The binder covers a patch of β-strands and bordering loops on a secretion system C-terminal sorting domain-containing protein from Mucilaginibacter. The strands offer aromatic and other uncharged side chains, while the loops are largely polar or charged.

Target: MKNSIKLAALLMLATTGVFAATPAKTTEPAKDEITVQSSAKNLLVGVSIQKETAGRAYVTFYDNNHNQVMTDFLPKNASVEKVYNLAELPYGTYTMAVASNKQVITKQIQVYKEFGKKTYVFLQ

Starting design, a helical minibinder of 68 residues: MEEEEEREKFFNKKFFEILKKQFQKLFEEIEELIMEEEDDEILDKLEEIFQDLQELYLYFYRKYKKLQ

Backbone model:
Amino acid sequence: MKNSIKLAALLMLATTGVFAATPAKTTEPAKDEITVQSSAKNLLVGVSIQKETAGRAYVTFYDNNHNQVMTDFLPKNASVEKVYNLAELPYGTYTMAVASNKQVITKQIQVYKEFGKKTYVFLQ
Amino acid sequence: MEEEEEREKFFNKKFFEILKKQFQKLFEEIEELIMEEEDDEILDKLEEIFQDLQELYLYFYRKYKKLQ
């Protein structure tokens, strides 16, 4: 298994973050903050989860047939920053789901060839 | 020699497709167990088992790709 690549340098793109907001009566910001960053030139996807409450979290990639490609279970009690390397993914469409506690965001990813190089884009 | 190589390639492809189907079924079943379980210690072990199976599947997947 080759997921030991530790890359923190991510191109900041417009994060579509999670805003499955749960209204709260407290002065705290809405819950866990999930941010997804793109670095298509390096075939890297950054995921940041800022946790305020302990809970289970994970990142899952599915292919276009809904087959599980990879699931990374994340620490329960810590904010996390993870980088996923998409270089081994065949060309095609994938769904990345990022869950923390009861907040879930999904991103569609198209892995394709552009000017002779493998790259990807987030689809809307 | 060339005939034997083509037979290995074809057999490996069919073998891997069967393997993939079985692993996907296992992943689905474990996900269902995780969704139903409430005990944190049991959940930790289910997630550990899921991760170990995932690593094994990726190991087979990479060997298959090298033979292609």

Every structure and binding outcome here is a computational prediction, and none comes from an assay. Each trial modifies the template, meaning the best design so far, and is compared with it. Substitutions always refer to the binder.

Q: What does Q24L, in helix 2, do to the starting design?

A: It is predicted to diminish binding sharply. Q24 rests against target N67 and Q68 and hydrogen-bonds to the Q68 backbone. Leucine cannot form that bond, which may be why the variant has no reliable placement on the target.

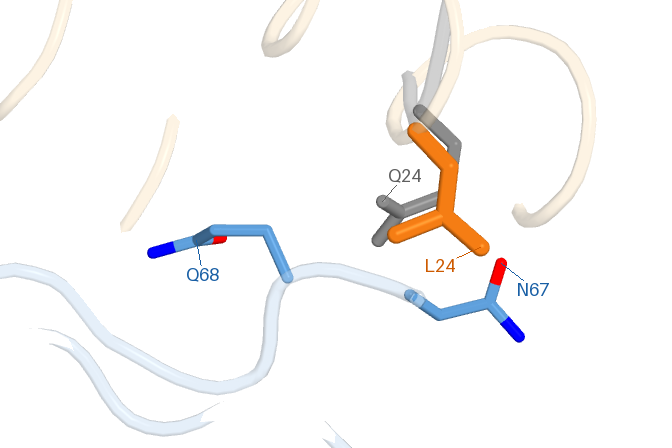
Q24L overlaid on the template's pose, with the old side chain gray, the new one orange, and target N67 and Q68 blue. The close-ups each come from a single predicted structure, whose polar contacts are dashed; the discussion ignores those that don't recur across predictions.

Q: How does R62K, in helix 3, fare?

A: Predicted binding is greatly diminished. R62 forms a salt bridge with target E88, and with lysine the binding geometry becomes uncertain. Both are positive, so arginine's longer reach or broad guanidinium group probably matters.

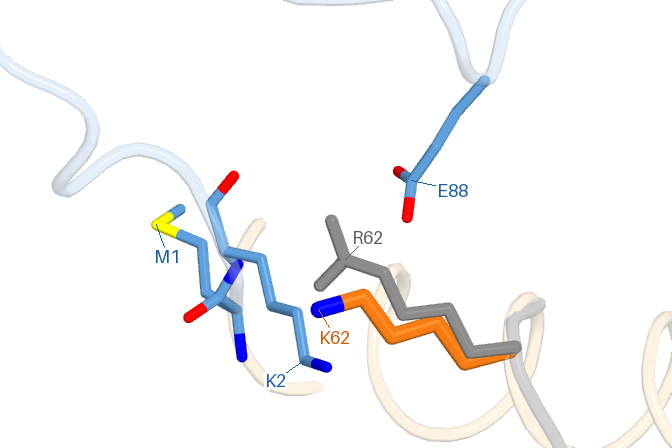
R62K overlaid on the template's pose, with target M1, K2 and E88.

Q: What follows from E47P, also in helix 3?

A: This substitution is expected to diminish binding. E47 lies against target R56 and F73 and pairs with the charge of R56. Proline removes the charge and tends to distort helices, and the variant finds no convincing position.

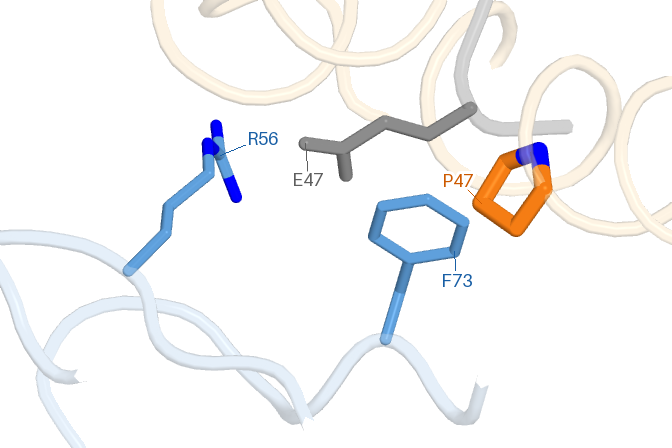
E47P with target R56 and F73.

Q: What about R62L?

A: Leucine is predicted to diminish binding and leaves the pose in doubt. It cannot form a salt bridge with target E88, again suggesting a preference for arginine. The starting design remains the template.

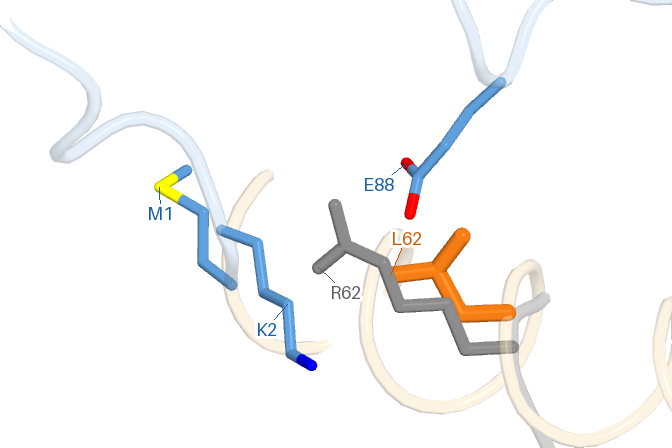
R62L overlaid on the template's pose, with target M1, K2 and E88.

Q: What does K20Q do in helix 2?

A: It is predicted to boost binding and enters the template. K20 only grazes target D63 and N67, whereas the neutral amide of Q20 sits against N67 and hydrogen-bonds to it.

The binder also shifts: its E31, M35 and Y61 meet target F73, R56 and P90, respectively, while its D40 and L43 lose their hold on R56. The gain may reflect both the new bond and the new seating.

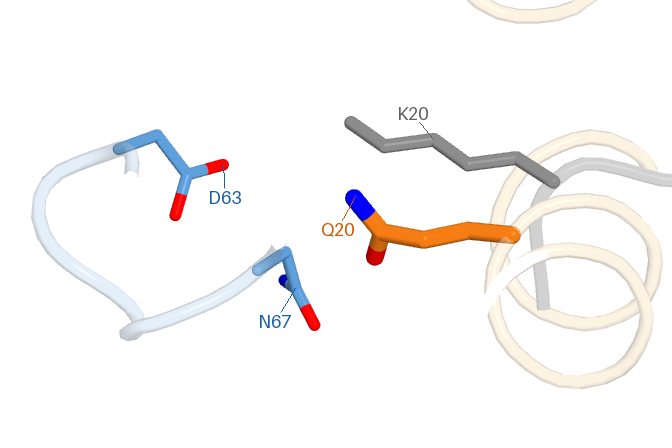
K20Q with target D63 and N67.

Q: How does E31H, further along helix 2, compare?

A: Predicted binding gets a large boost, and H31 is carried forward. E31 hydrogen-bonds to target Q68 and touches F73. Histidine gives up that bond but lies against target Y58 and F73, and binder M35 also reaches Y58. A compact ring plausibly suits this aromatic patch better than a carboxylate.

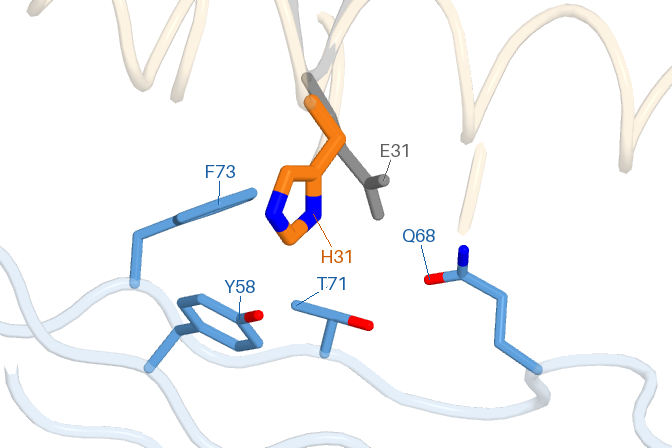
E31H with target Y58, Q68, T71 and F73.

Q: And H31W at the same position?

A: Tryptophan is predicted to diminish binding, so histidine stays. The larger ring keeps target Y58 and F73 and adds Q68 and T71, but the binder moves. Its D40 and L43 regain target R56, while its Q20, F27 and M35 lose their packing against N67, Q68 and R56, respectively. The extra bulk seems to unseat helix 2.

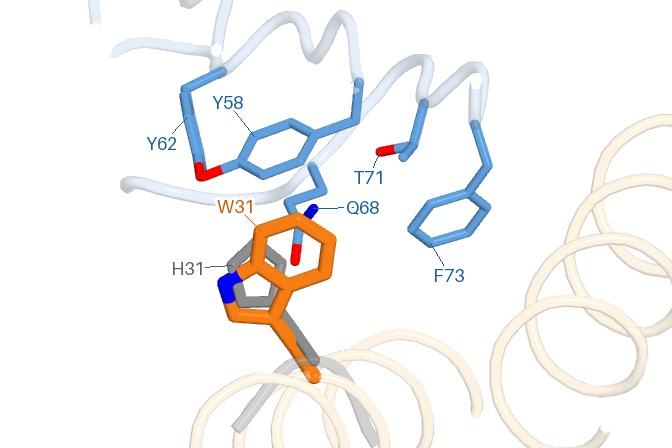
H31W with target Y58, Q68, T71 and F73, the template overlaid on the new pose.

Q: What comes of Q24V+Q54R+R62Q, spanning helices 2 and 3?

A: Together they are predicted to diminish binding severely, with no dependable pose. In the template, Q54 contacts target M70 and T71 and bonds to the T71 backbone, where arginine may be too long. V24 cannot keep the side-chain bond to target Q68, nor Q62 the salt bridge to E88. Any of these could contribute.

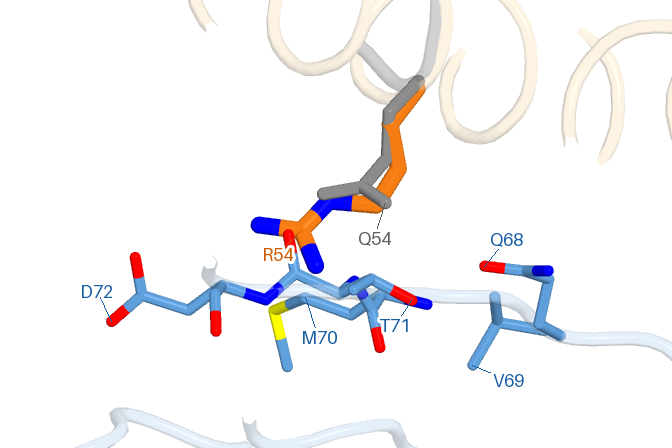
Q54R overlaid on the template's pose, with target Q68 through D72.

Q: How does F27Y+L58M+Y61L fare on the same helices?

A: Modelled binding is strongly diminished. Y27 keeps phenylalanine's contact with target Q68, and M58 settles against V69, E88 and L89, which L58 only skims. However, L61 retains just target P90, losing tyrosine's hydrogen bond to D63 and its packing on D63 and V69. Binder R62 also slips off P90. These losses may outweigh the gains, though no substitution is tested alone.

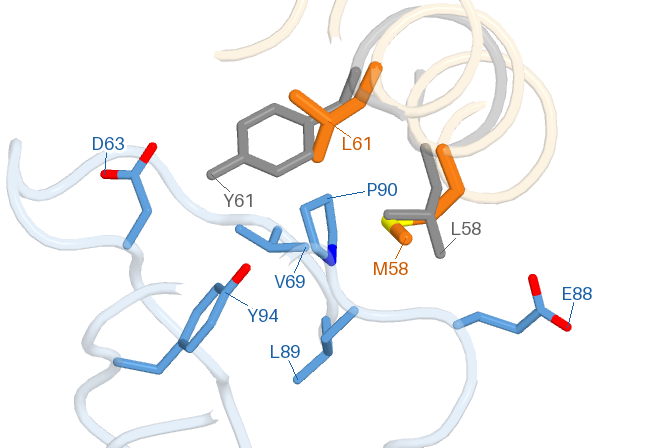
L58M+Y61L with target D63, V69, E88, L89 and P90.

Q: What is the effect of I42L in helix 3?

A: Predicted binding is essentially unchanged, and the template keeps I42. Neither side chain makes lasting contact with the target, which probably explains the indifference.

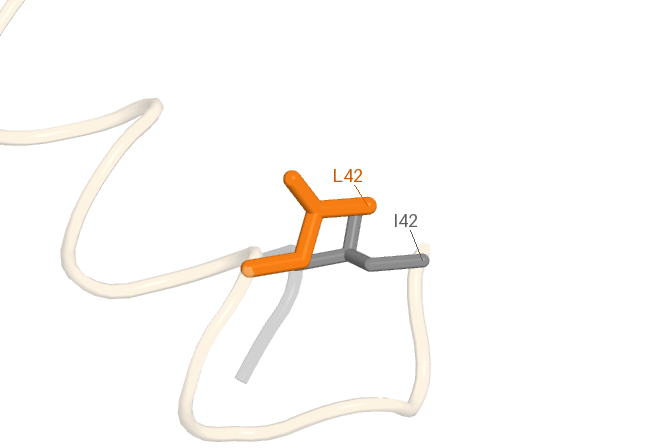
I42L, with no target residue near enough to draw.

Q: What happens with F27Y+E37D+L43E, in and around the loop joining helices 2 and 3?

A: The set is expected to diminish binding greatly. Y27 still touches target Q68. E37 has a backbone hydrogen bond with target R56, whereas D37 merely brushes K76. L43 hardly reaches R56, but E43 forms salt bridges with R56 and K76, and binder D40 also pairs with K76. Further away, binder Y61 loses its bond to target D63. These mixed changes do not readily explain so large a drop.

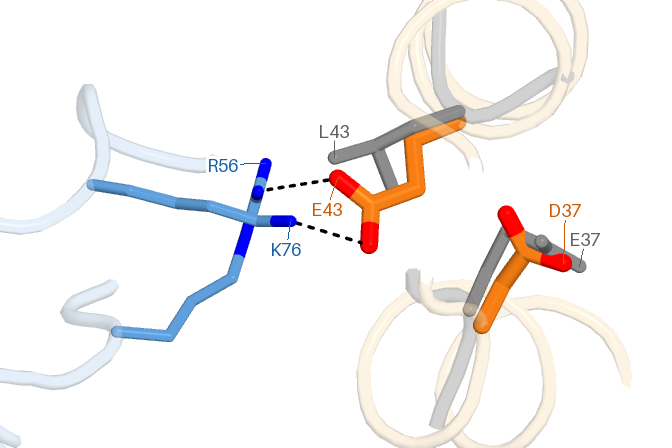
E37D+L43E with target R56 and K76.

Q: What does Q20D+Q54N+Y61F+R62K do?

A: It sharply diminishes computed binding, and no trustworthy pose emerges. The substitutions alter the side chains that bond to target N67, the T71 backbone, D63 and E88, respectively. R62K is a plausible contributor given its earlier effect alone, but the others cannot be judged separately.

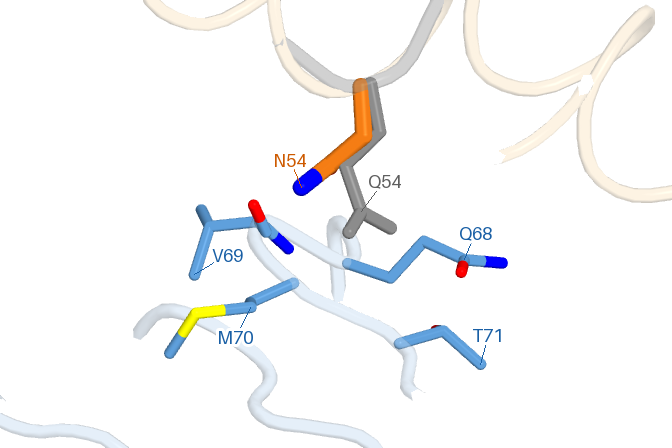
Q54N overlaid on the template's pose, with target Q68 through T71.

Q: How about Q24N+H31Y+Y57F+L58V?

A: Binding is predicted to be heavily diminished, and the binder's placement is unclear. In the template, Q24 bonds to the target Q68 backbone, H31 meets Y58 and F73, and Y57 and, faintly, L58 touch V69. A shorter amide at 24 or a larger ring at 31 could spoil the fit, but neither is isolated here.

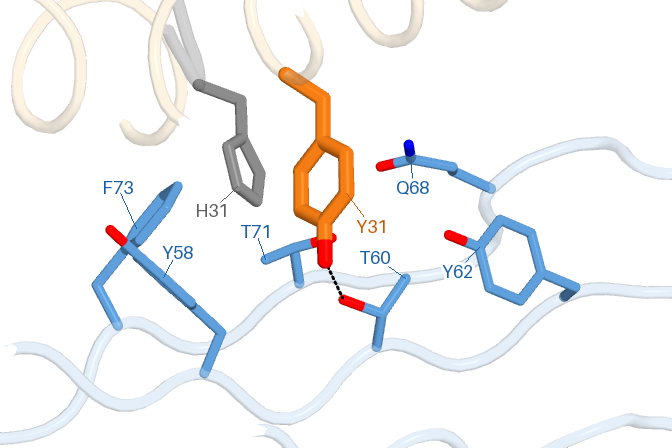
H31Y with target Y58, Q68, T71 and F73.

Q: Where does Q24R+F50Y+L58F+R62A lead?

A: It leads to much diminished predicted binding, without a credible pose. Template F50, in helix 3, rests on target T71 and F73, and tyrosine adds a hydroxyl there. F58 enlarges a side chain that scarcely reaches the target. Losing both Q24 and R62, each sensitive alone, may be explanation enough.

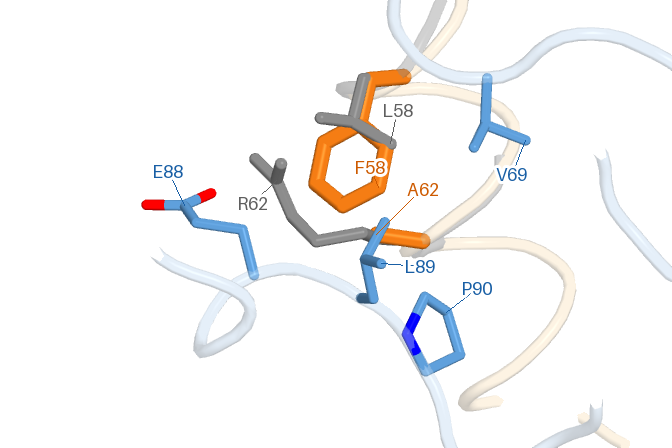
L58F+R62A overlaid on the template's pose, with target V69, E88, L89 and P90.

Q: What results from D52R+Q54N+E55A+L58F, all in helix 3?

A: The combination is predicted to boost binding and becomes the template. N54 gives up glutamine's packing on target M70 and T71 but bonds to the backbone of V69 as well as T71. F58 presses against target V69, E88 and L89, apparently filling space that leucine leaves open. Positions 52 and 55 have no stable target contact before or after.

Elsewhere, binder I34 gains a backbone hydrogen bond with target R56 and D40 a salt bridge with K76, while Y57 leaves V69 and Y61 loses its bond to D63. The credit belongs to the set as a whole.

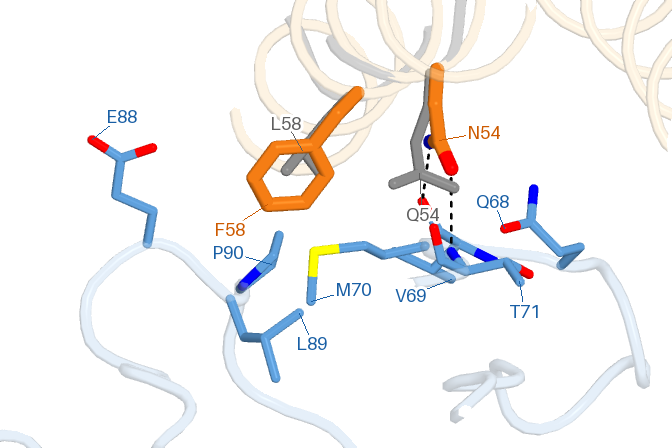
Q54N+L58F with target V69, M70, T71, E88 and L89.

Q: What does E5P+I18V+E47I, with a substitution in each helix, do?

A: A boost in binding is predicted, and all three are kept. Positions 5 and 18 make no persistent target contact in either form. I47 drops glutamate's salt bridge with target R56 but stays against F73. A hydrophobic side chain may suit that ring, although its share is not isolated. The earlier E47P result may therefore owe more to proline than to the lost charge.

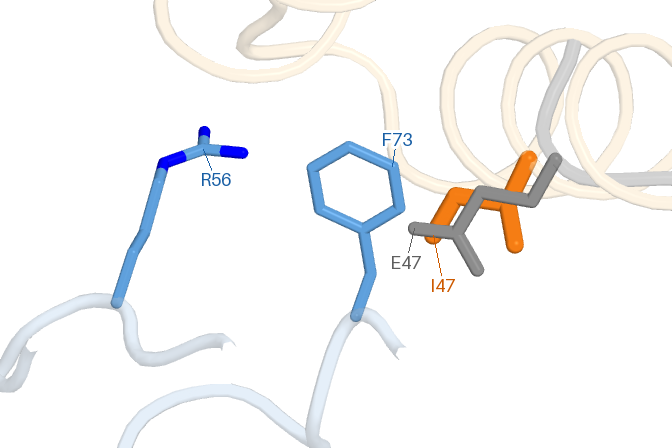
E47I with target R56 and F73.

The best design overall carries E5P+I18V+K20Q+E31H+E47I+D52R+Q54N+E55A+L58F and is predicted to bind far better than the start.

Final design: MEEEPEREKFFNKKFFEVLQKQFQKLFEEIHELIMEEEDDEILDKLIEIFQRLNALYFYFYRKYKKLQ

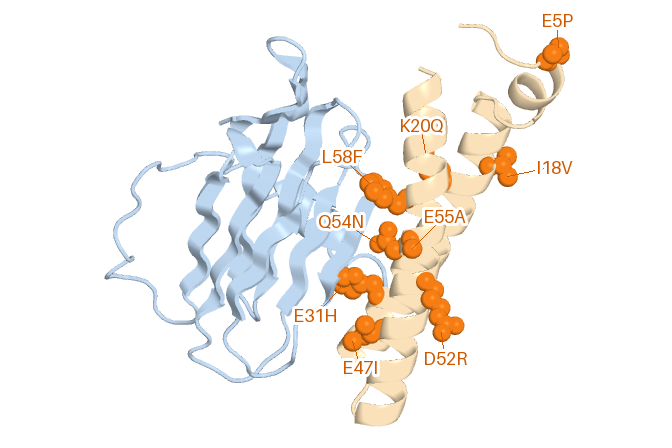
The final complex, with the target pale blue, the binder pale orange and side chains that differ from the start as orange spheres.

Against this target, the predictions favor amides along the stretch from N67 to T71: binder Q20 for N67, Q24 for the Q68 backbone, and N54 for the V69 and T71 backbone. Around target Y58 and F73, they favor histidine at binder position 31, surrounded by nonpolar I34, M35, I47 and F50. Near target V69 and the loop from E88 to P90, the preferred design places aromatic F58 and Y61 and keeps arginine at 62.

The predictions argue against replacing binder Q24 or R62, even with lysine at 62, and against tryptophan at 31 or proline at 47. Extra salt bridges to target R56 and K76 are no assurance of better predicted binding, so well-placed hydrogen bonds and snug packing look like the safer priorities.